User: The target is a fungal peptidylprolyl isomerase.

Target sequence: MVNLTIEYLRHGDGVFFPKPGDAVKIHYTGKLQSGLVFDSSVERNDAFIMIIGRGRAIRGWEEAILQISLGSKVLLTVPPELAYGSRGFPPHIPPNATLLFEVELLELNGLGYTDPISTVGNGSHA

Starting minibinder: MKIKYYKAPLSYDGSGEYFLAFKDEETNQYYIIEDGEVEPAFIPQFSKREATEEEIEEIKKYLQ

Co-folded model of the target and the binder:
């Protein structure tokens, strides 16, 4: 039995968490367990906005994004029951596929985040 | 001027529900039309098709 898991690649601010109905701006890369990337907004440089909590994404995203704070970058392991199930989405997502997603929460209701460690700017170490 | 039109199957529960959708190519942001309102949306590249002429005309009612 595989459950949804959230592994932090980078922690966010620990303060602002999405709630149902919030607008979130996200970058993601989706992979099969084989390592095949089936989609990536990062490669296209086209982060997107969606409304979380309305069932407009797979259940694993709906559950996980509510648990990460603004600025988090996470690796999600999403079992098929929380993704595309036994049907999959042929030919891209096979039946019963566990999916891996790198997800970055860039903005919450228009509020942006700059990772203090990743920010290479004058005065960031005041 | 920089709009592309789609129809996207956003059902993740097997219901087969489809949404009229469009992309603002200047911002790369997708939107769906839901309950008569325009909503920003996540649409995987593999999960959409181009809109038909009739679908485009319907979407355009919400762009102006």
């Amino acid at each position: 039995m595989v459950n949804l898991t959230i592994e932090y690649l980078r922690h966010g601010d620990g303060v602002f968490f999405p709630k149902p109905g919030d607008a979130v701006k996200i970058h993601y890369t989706g992979k099969l367990q084989s390592g095949l990337v089936f989609d990536s907004s990062v490669e296209r440089n086209d982060a997107f906005i969606m409304i979380i909590g309305r069932g407009r994404a797979i259940r694993g995203w709906e559950e996980a994004i509510l648990q990460i704070s603004l600025g988090s970058k996470v690796l999600l392991t999403v079992p098929p029951e929380l993704a595309y199930g036994s049907r999959g989405f042929p030919p891209h997502i096979p039946p019963n596929a566990t999916l891996l997603f790198e997800v970055e929460l860039l903005e919450l209701n228009g509020l942006g985040y700059t990772d203090p460690i990743s920010t290479v700017g004058n005065g960031s170490h005041a | 001027m920089k709009i592309k039109y789609y129809k996207a199957p956003l059902s993740y529960d097997g219901s087969g529900e489809y949404f009229l959708a469009f992309k603002d190519e200047e911002t790369n942001q997708y939107y769906i039309i839901e309950d008569g309102e325009v909503e920003p949306a996540f649409i995987p590249q593999f999960s959409k098709r181009e809109a038909t002429e009739e679908e485009i005309e319907e979407i355009k009612k919400y762009l102006q």

The structures discussed here are computed, and so is every verdict on binding, with nothing measured.

Where does Glu34→Phe + Val38→Ile + Gln45→Phe + Phe46→Trp stand against the starting design?

Model: Ahead in predicted binding, so it becomes the incumbent. In a binder loop, Trp46 keeps the old contacts with target Phe38, Tyr84, Phe89, His92 and Ile93 and adds Asp39. Its larger ring may fill this aromatic pocket better. Phe45 rests against target Asp39 and His92, giving up glutamine's backbone hydrogen bond and Arg44 contact. Phe34 stays on target Arg56 without the salt bridge, and Ile38 makes no lasting contact. No single change can take the credit.

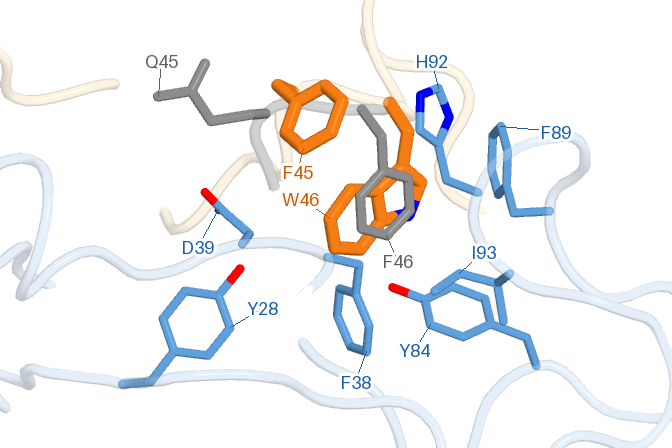
Phe46→Trp and Gln45→Phe near target Phe38, Asp39, Tyr84 and His92, with old side chains gray, new ones orange and target residues blue. The close-ups each come from a single predicted structure, whose polar contacts are dashed; the text follows the consensus of the predictions, so the two can differ.

User: What happens to binding with Pro9→Val + Ser11→Tyr + Ile32→Leu?

Model: It is predicted to improve, and these changes carry forward. On the binder's first strand, Tyr11 reaches target Tyr84 where serine had no steady partner, and Val9 meets target Phe89, which proline only grazed. Covering these rings plausibly outweighs Leu32's looser contact with target Arg56.

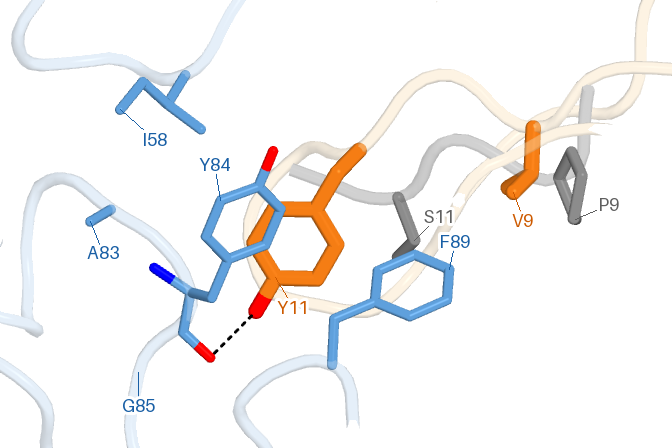
Ser11→Tyr and Pro9→Val with target Tyr84 and Phe89.

User: Should I expect Gly16→Asp + Phe34→Ala to boost binding?

Model: Yes, a boost is predicted, making this the incumbent. Asp16, on the second strand, forms a salt bridge with target Arg87 that glycine could not offer. Ala34 only brushes target Arg56, but binder Phe19 now lies against that arginine, perhaps compensating.

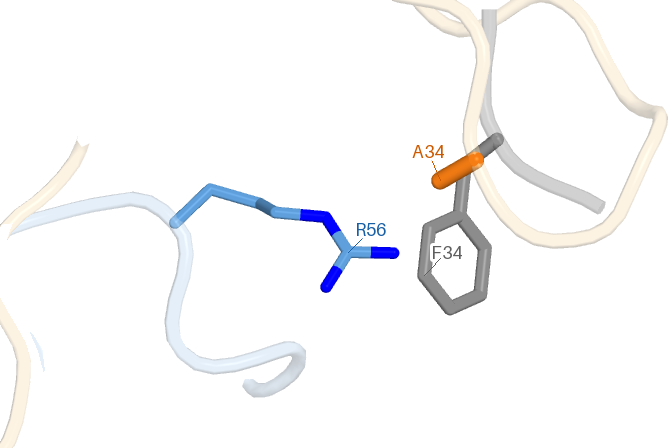
Phe34→Ala beside target Arg56.

User: If the binder carried Asp16→Gln + Gln29→Ala + Asp35→Gln, would binding get stronger?

Model: No, it would weaken sharply in the prediction. Neutral Gln16 loses the salt bridge to target Arg87. Ala29, on the third strand, loses both glutamine's packing against target Ile49 and its hydrogen bond to that backbone. Position 35 has no steady contact either way, so the other losses are likelier causes.

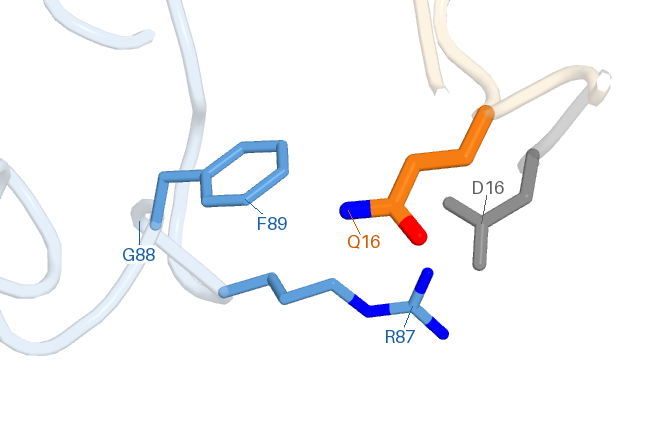
Asp16→Gln near target Arg87 and Phe89.

User: How does Tyr12→Gln + Phe19→Ser + Asp35→Leu + Phe45→Lys compare with the incumbent?

Model: It is predicted to fall behind. Tyr12 lay against target Gly55 and Arg56 and hydrogen-bonded to the Arg56 backbone, whereas glutamine just skims Gly55. Ser19 loses target Arg56, Lys45 keeps target His92 but drops Asp39, and Leu35 stays out of contact. Replacing these rings with polar groups probably leaves too little packing.

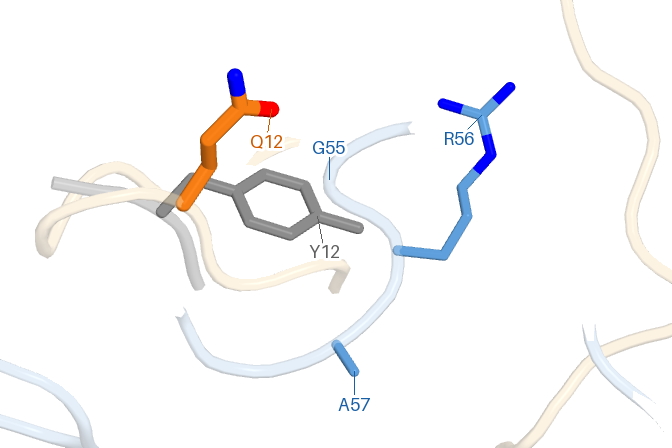
Tyr12→Gln beside target Gly55, Arg56 and Ala57.

User: What does Leu32→Lys + Glu39→Arg + Pro40→Ser do to binding?

Model: Predicted binding gets much weaker, and the binder cannot be placed reliably. In the incumbent, Glu39 on the fourth strand forms salt bridges with target Arg54 and Arg56, Leu32 touches Arg56, and Pro40 covers target Ile49 and Ile51. The new positive charges would likely repel those arginines, while serine offers the isoleucines little nonpolar surface.

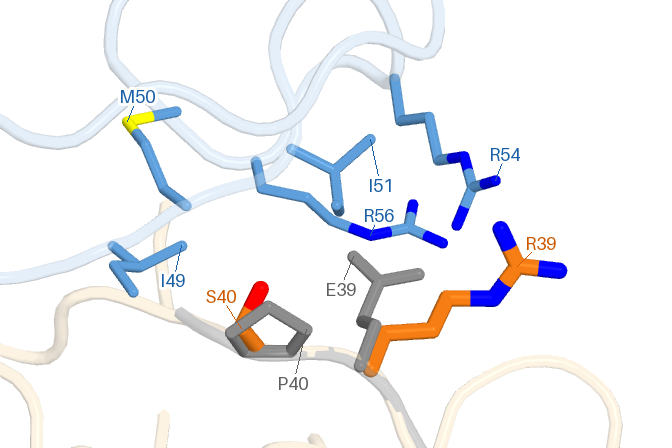
Glu39→Arg and Pro40→Ser laid onto the incumbent's pose, near target Ile49, Ile51, Arg54 and Arg56.

User: Is a boost likely from Gln29→Met + Phe45→Gln + Trp46→Ala?

Model: No, expect a steep decline, with no dependable modelled pose. Alanine would largely vacate the aromatic pocket where Trp46 sits and hydrogen-bonds to target Tyr84. Met29 cannot repeat glutamine's hydrogen bond to target Ile49, and Gln45 removes the ring beside target His92. Any of these could contribute.

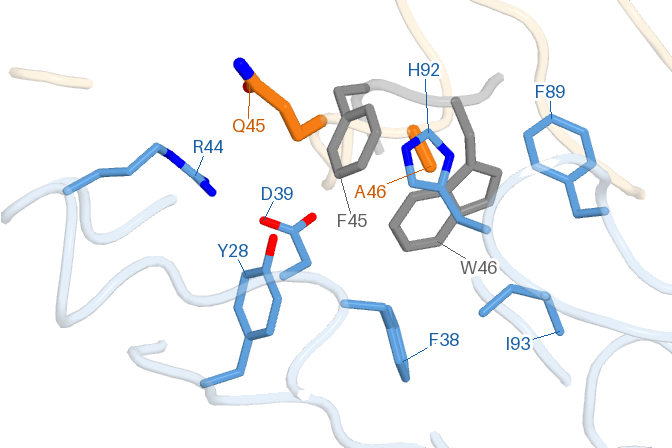
Trp46→Ala and Phe45→Gln near target Phe38, Asp39, Phe89 and His92.

User: Would Phe42→Val + Trp46→Val strengthen binding?

Model: No, it is predicted to weaken greatly. In the binder's loop, Val42 still meets target Tyr28, Phe48, Met50 and Trp61, and adds Ile26. Val46 retains target Phe89 and His92 but loses Phe38, Tyr84 and Ile93. New hydrogen bonds elsewhere do not make up the difference, suggesting that valine is too small for one or both sites.

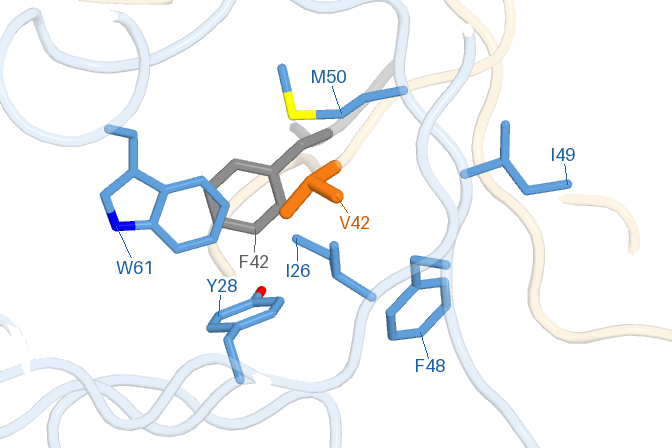
Phe42→Val among target Ile26, Tyr28, Phe48, Met50 and Trp61.

User: Where does Asp13→Arg + Gln29→Tyr + Pro40→Met + Phe45→Tyr stand?

Model: Far behind the incumbent in predicted binding. Tyr29 still touches target Ile49 but loses the hydrogen bond, and Tyr45 keeps target Asp39 but leaves His92. Met40 retains proline's partners, and position 13 has no steady contact before or after. These modest shifts do not fully explain so large a drop.

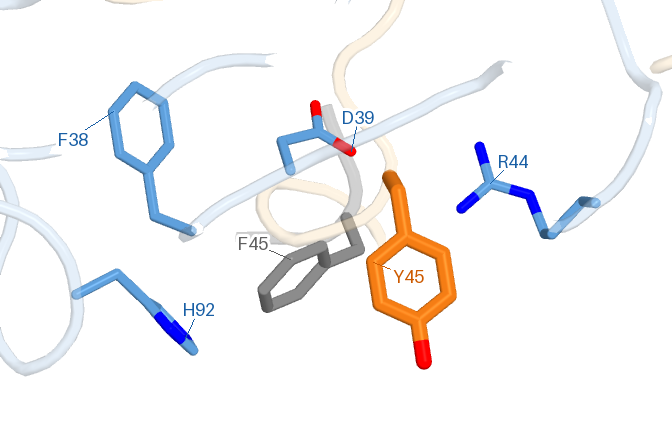
Phe45→Tyr near target Asp39 and His92.

User: What happens if we go with Asp13→Ser + Asp16→Asn + Glu39→Asp + Ser47→Phe?

Model: Binding gets much weaker in the model. Asn16 loses the salt bridge to target Arg87, and the binder's shorter Asp39 pairs with target Arg54 but no longer Arg56. Phe47 gains target Tyr84 as Trp46 loses it, while Ser13 remains out of contact. Binder Asp35 and Glu37 pick up Arg56 and Arg54, so where the charge pairs sit may matter more than simply having them.

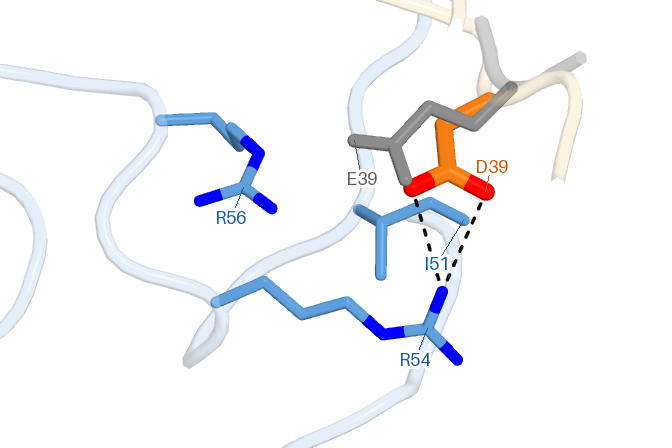
Glu39→Asp with target Ile51, Arg54 and Arg56.

User: Should I expect Asp16→Gln + Leu32→Asn + Glu39→Asn to help?

Model: No, a large decline is predicted. Gln16 gives up the salt bridge to target Arg87. Asn39 stays against target Ile51 but loses the bridges to Arg54 and Arg56, and Asn32 hardly reaches Arg56. Despite a new backbone hydrogen bond from binder Pro40 to Ile51, neutral amides seem poor substitutes for acids facing arginines.

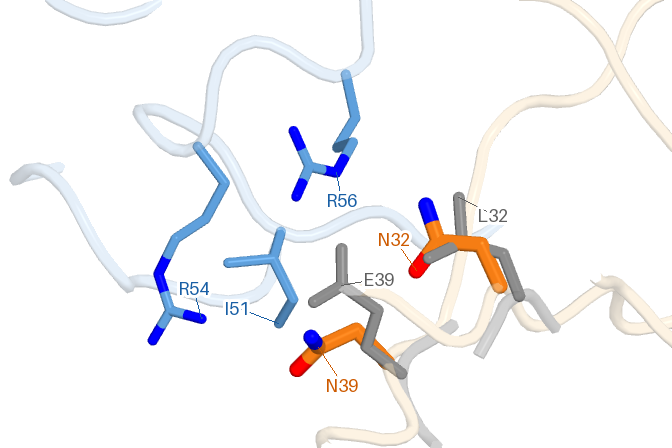
Glu39→Asn and Leu32→Asn near target Ile51, Arg54 and Arg56.

User: With Asp16→Ser + Gln29→Glu + Glu39→Asp + Ala41→Val, would the binder hold more tightly?

Model: No, predicted binding would weaken severely, and its placement becomes uncertain. Ser16 removes the charge facing target Arg87, and position 39 loses reach toward Arg56. Gln29 and the backbone of Ala41 both hydrogen-bonded to target Ile49. Glutamate lacks glutamine's hydrogen-bond donor, and branched valine might crowd the backbone pairing.

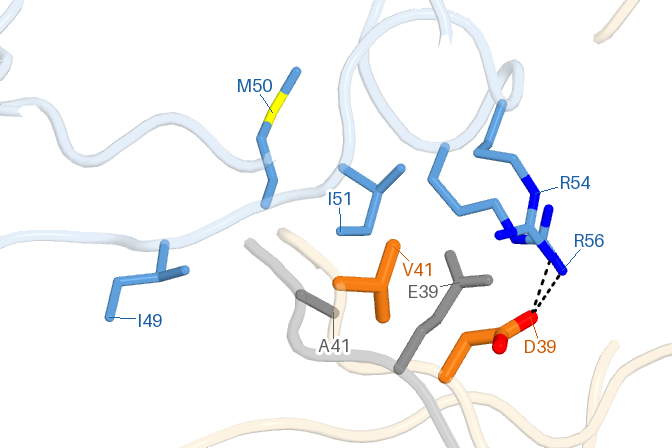
Glu39→Asp and Ala41→Val near target Ile49, Ile51, Arg54 and Arg56.

User: How does Leu10→Asp + Tyr11→Gln + Tyr12→Trp rank against the incumbent?

Model: Behind it, by prediction. Asp10 has only a glancing contact with target Arg56, where leucine packed. Gln11 loses target Tyr84 and most contact with Arg87. Trp12 leaves target Gly55 and Arg56, hydrogen bond included, for Tyr84. Binder Asp16 also loses its salt bridge, suggesting that changes on the first strand can unsettle the second.

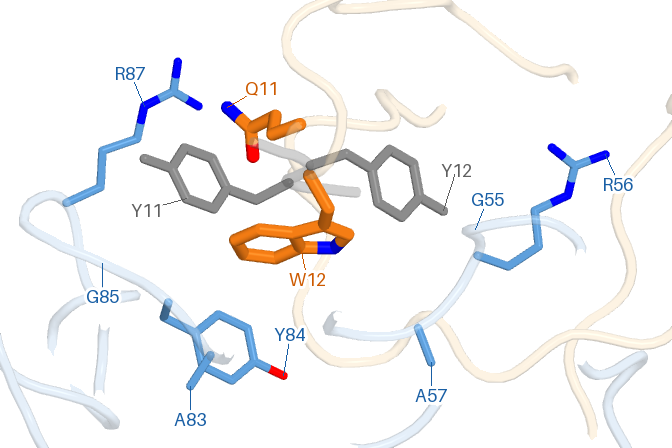
Tyr12→Trp and Tyr11→Gln near target Gly55, Arg56, Tyr84 and Arg87.

User: What becomes of binding with Gln29→Leu + Glu39→Tyr + Ala41→Trp?

Model: It is predicted to get far weaker, with no trustworthy docked arrangement. Leu29 cannot keep the hydrogen bond to target Ile49, and Tyr39 cannot form salt bridges with target Arg54 and Arg56. Bulky Trp41 might also obstruct the backbone pairing that alanine made with Ile49.

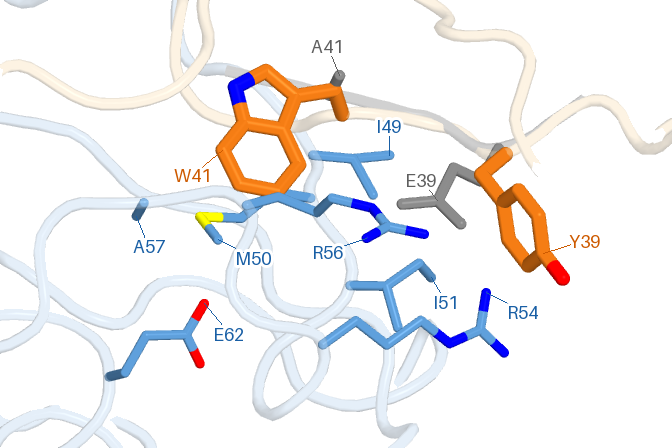
Glu39→Tyr and Ala41→Trp laid onto the incumbent's pose, near target Ile49, Ile51, Arg54 and Arg56.

User: Should I expect a boost from Tyr12→Leu + Glu17→Lys + Ala34→Phe?

Model: Yes, the prediction shows a boost, and this becomes the incumbent. Leu12 trades tyrosine's hydrogen bond and Gly55 contact for packing along target Arg56, Ala57 and Ile58, a stretch that may suit its nonpolar shape. Phe34 restores contact with Arg56, and Lys17, like the glutamate, has no steady partner. Binder Tyr11 takes over target Phe89 from Val9 and Ser47. The changes' separate effects are unresolved.

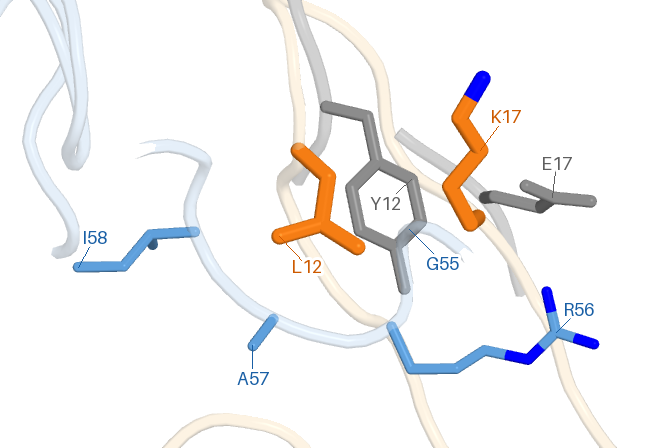
Tyr12→Leu and Glu17→Lys, with target Gly55, Arg56, Ala57 and Ile58.

User: If the binder carried Tyr11→Val + Phe19→Met + Leu32→Tyr, would binding strengthen?

Model: No, it would weaken greatly in the model. Val11 keeps target Tyr84 and Phe89 but loses Arg87. Met19 lets go of target Arg56, and binder Leu12 slips off Arg56 and Ala57. Tyr32 and other binder residues gain contact with Arg56, apparently without replacing what the original rings supplied.

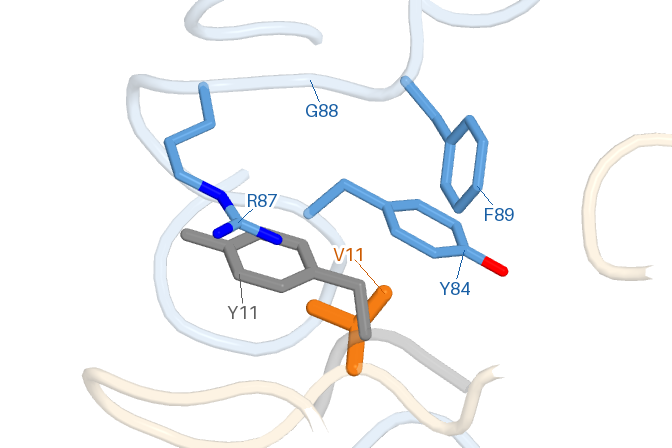
Tyr11→Val near target Tyr84, Arg87 and Phe89.

User: Where does Leu10→Ile + Leu12→Val + Pro40→Ile stand?

Model: Far behind in predicted binding. Ile10 gains contact with target Arg56, but the shorter Val12 only grazes target Gly55 and Ala57. Ile40 keeps target Ile49 and Ile51, yet binder Ala41 loses its backbone hydrogen bond and Glu39 leaves Ile51. Proline's rigidity may help align its neighbours, though Met40 preserved those contacts earlier.

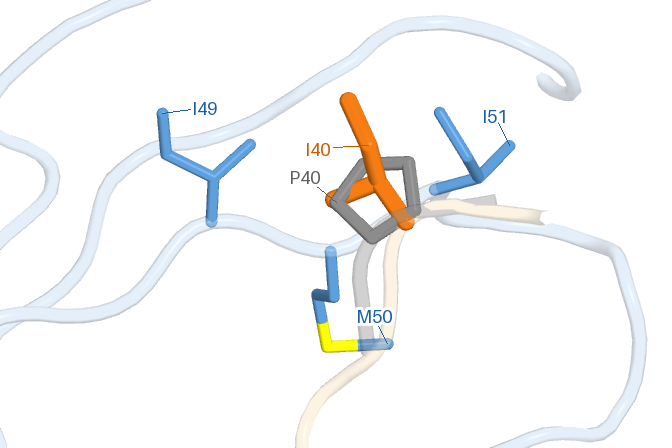
Pro40→Ile beside target Ile49, Met50 and Ile51.

User: What happens to binding with Leu12→Lys + Asn28→Asp + Phe34→Tyr + Glu39→Phe?

Model: Predicted binding gets much weaker, and no convincing pose emerges. Phe39 removes the acid serving target Arg54 and Arg56, while Lys12 brings positive charge near Arg56. Binder Asp28 would face target Asp46, which asparagine touched, so repulsion is plausible at both sites. The effect of Tyr34's added hydroxyl is unclear.

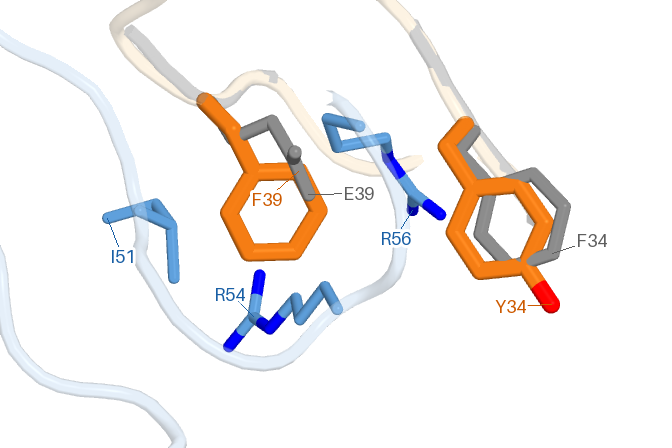
Glu39→Phe and Phe34→Tyr laid onto the incumbent's pose, near target Ile51, Arg54 and Arg56.

User: Should I expect Asp13→Ser + Pro40→Met + Ala41→Trp + Trp46→Leu to boost binding?

Model: No, expect a large decline, with the modelled position left in doubt. Leu46 probably underfills the aromatic pocket, and Met40 with Trp41 could disturb the pairing with target Ile49. Ser13 also removes an acid that touches target Arg59 in the incumbent.

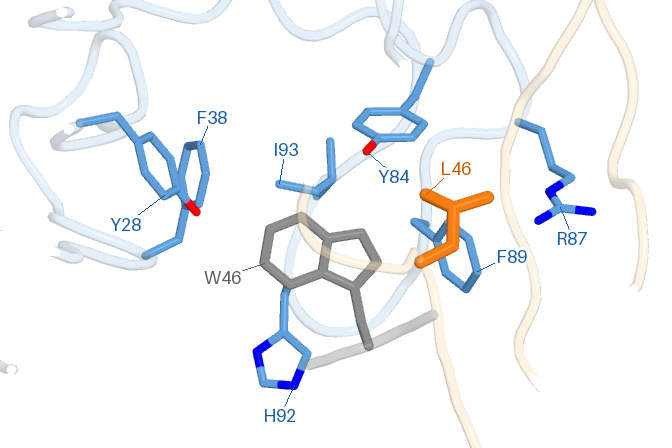
Trp46→Leu laid onto the incumbent's pose, among target Phe38, Tyr84, Phe89, His92 and Ile93.

User: Which design is best overall, and what does this target want?

Model: The design that added Tyr12→Leu + Glu17→Lys + Ala34→Phe is best. It has a confidently modelled interface and far better predicted binding than the start.

Its sequence is: MKIKYYKAVLYLDGSDKYFLAFKDEETNQYYLIFDGEIEPAFIPFWSKREATEEEIEEIKKYLQ

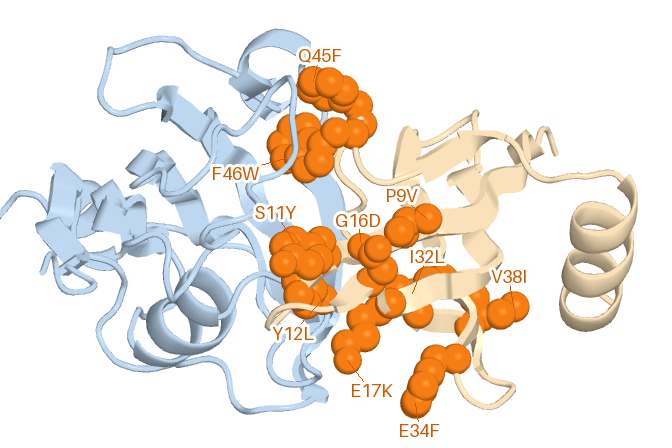
The final complex, with the target pale blue, the binder pale orange and side chains that differ from the start as orange spheres.

Because changes came in groups, individual preferences are inferences. The predictions favor large aromatics in the binder's loop: Trp46 among target Phe38, Tyr84, Phe89, His92 and Ile93, Phe42 against target Tyr28, Phe48, Met50 and Trp61, and Phe45 beside target Asp39 and His92. On the first strand, they favor Tyr11 across target Tyr84, Arg87 and Phe89, and Leu12 along target Arg56 to Ile58.

They also favor well-placed acids, with Asp16 facing target Arg87 and Glu39 reaching target Arg54 and Arg56. Binder Phe19 and Phe34 cover Arg56, although position 34 tolerates alanine. Around target Ile49, they favor Gln29 for its hydrogen bond, Pro40 for packing and a small Ala41 for backbone pairing.

The predictions argue against shrinking the aromatic anchors, neutralizing or shortening those acids, putting positive charge near target Arg54 and Arg56, and adding bulk at binder positions 40 and 41.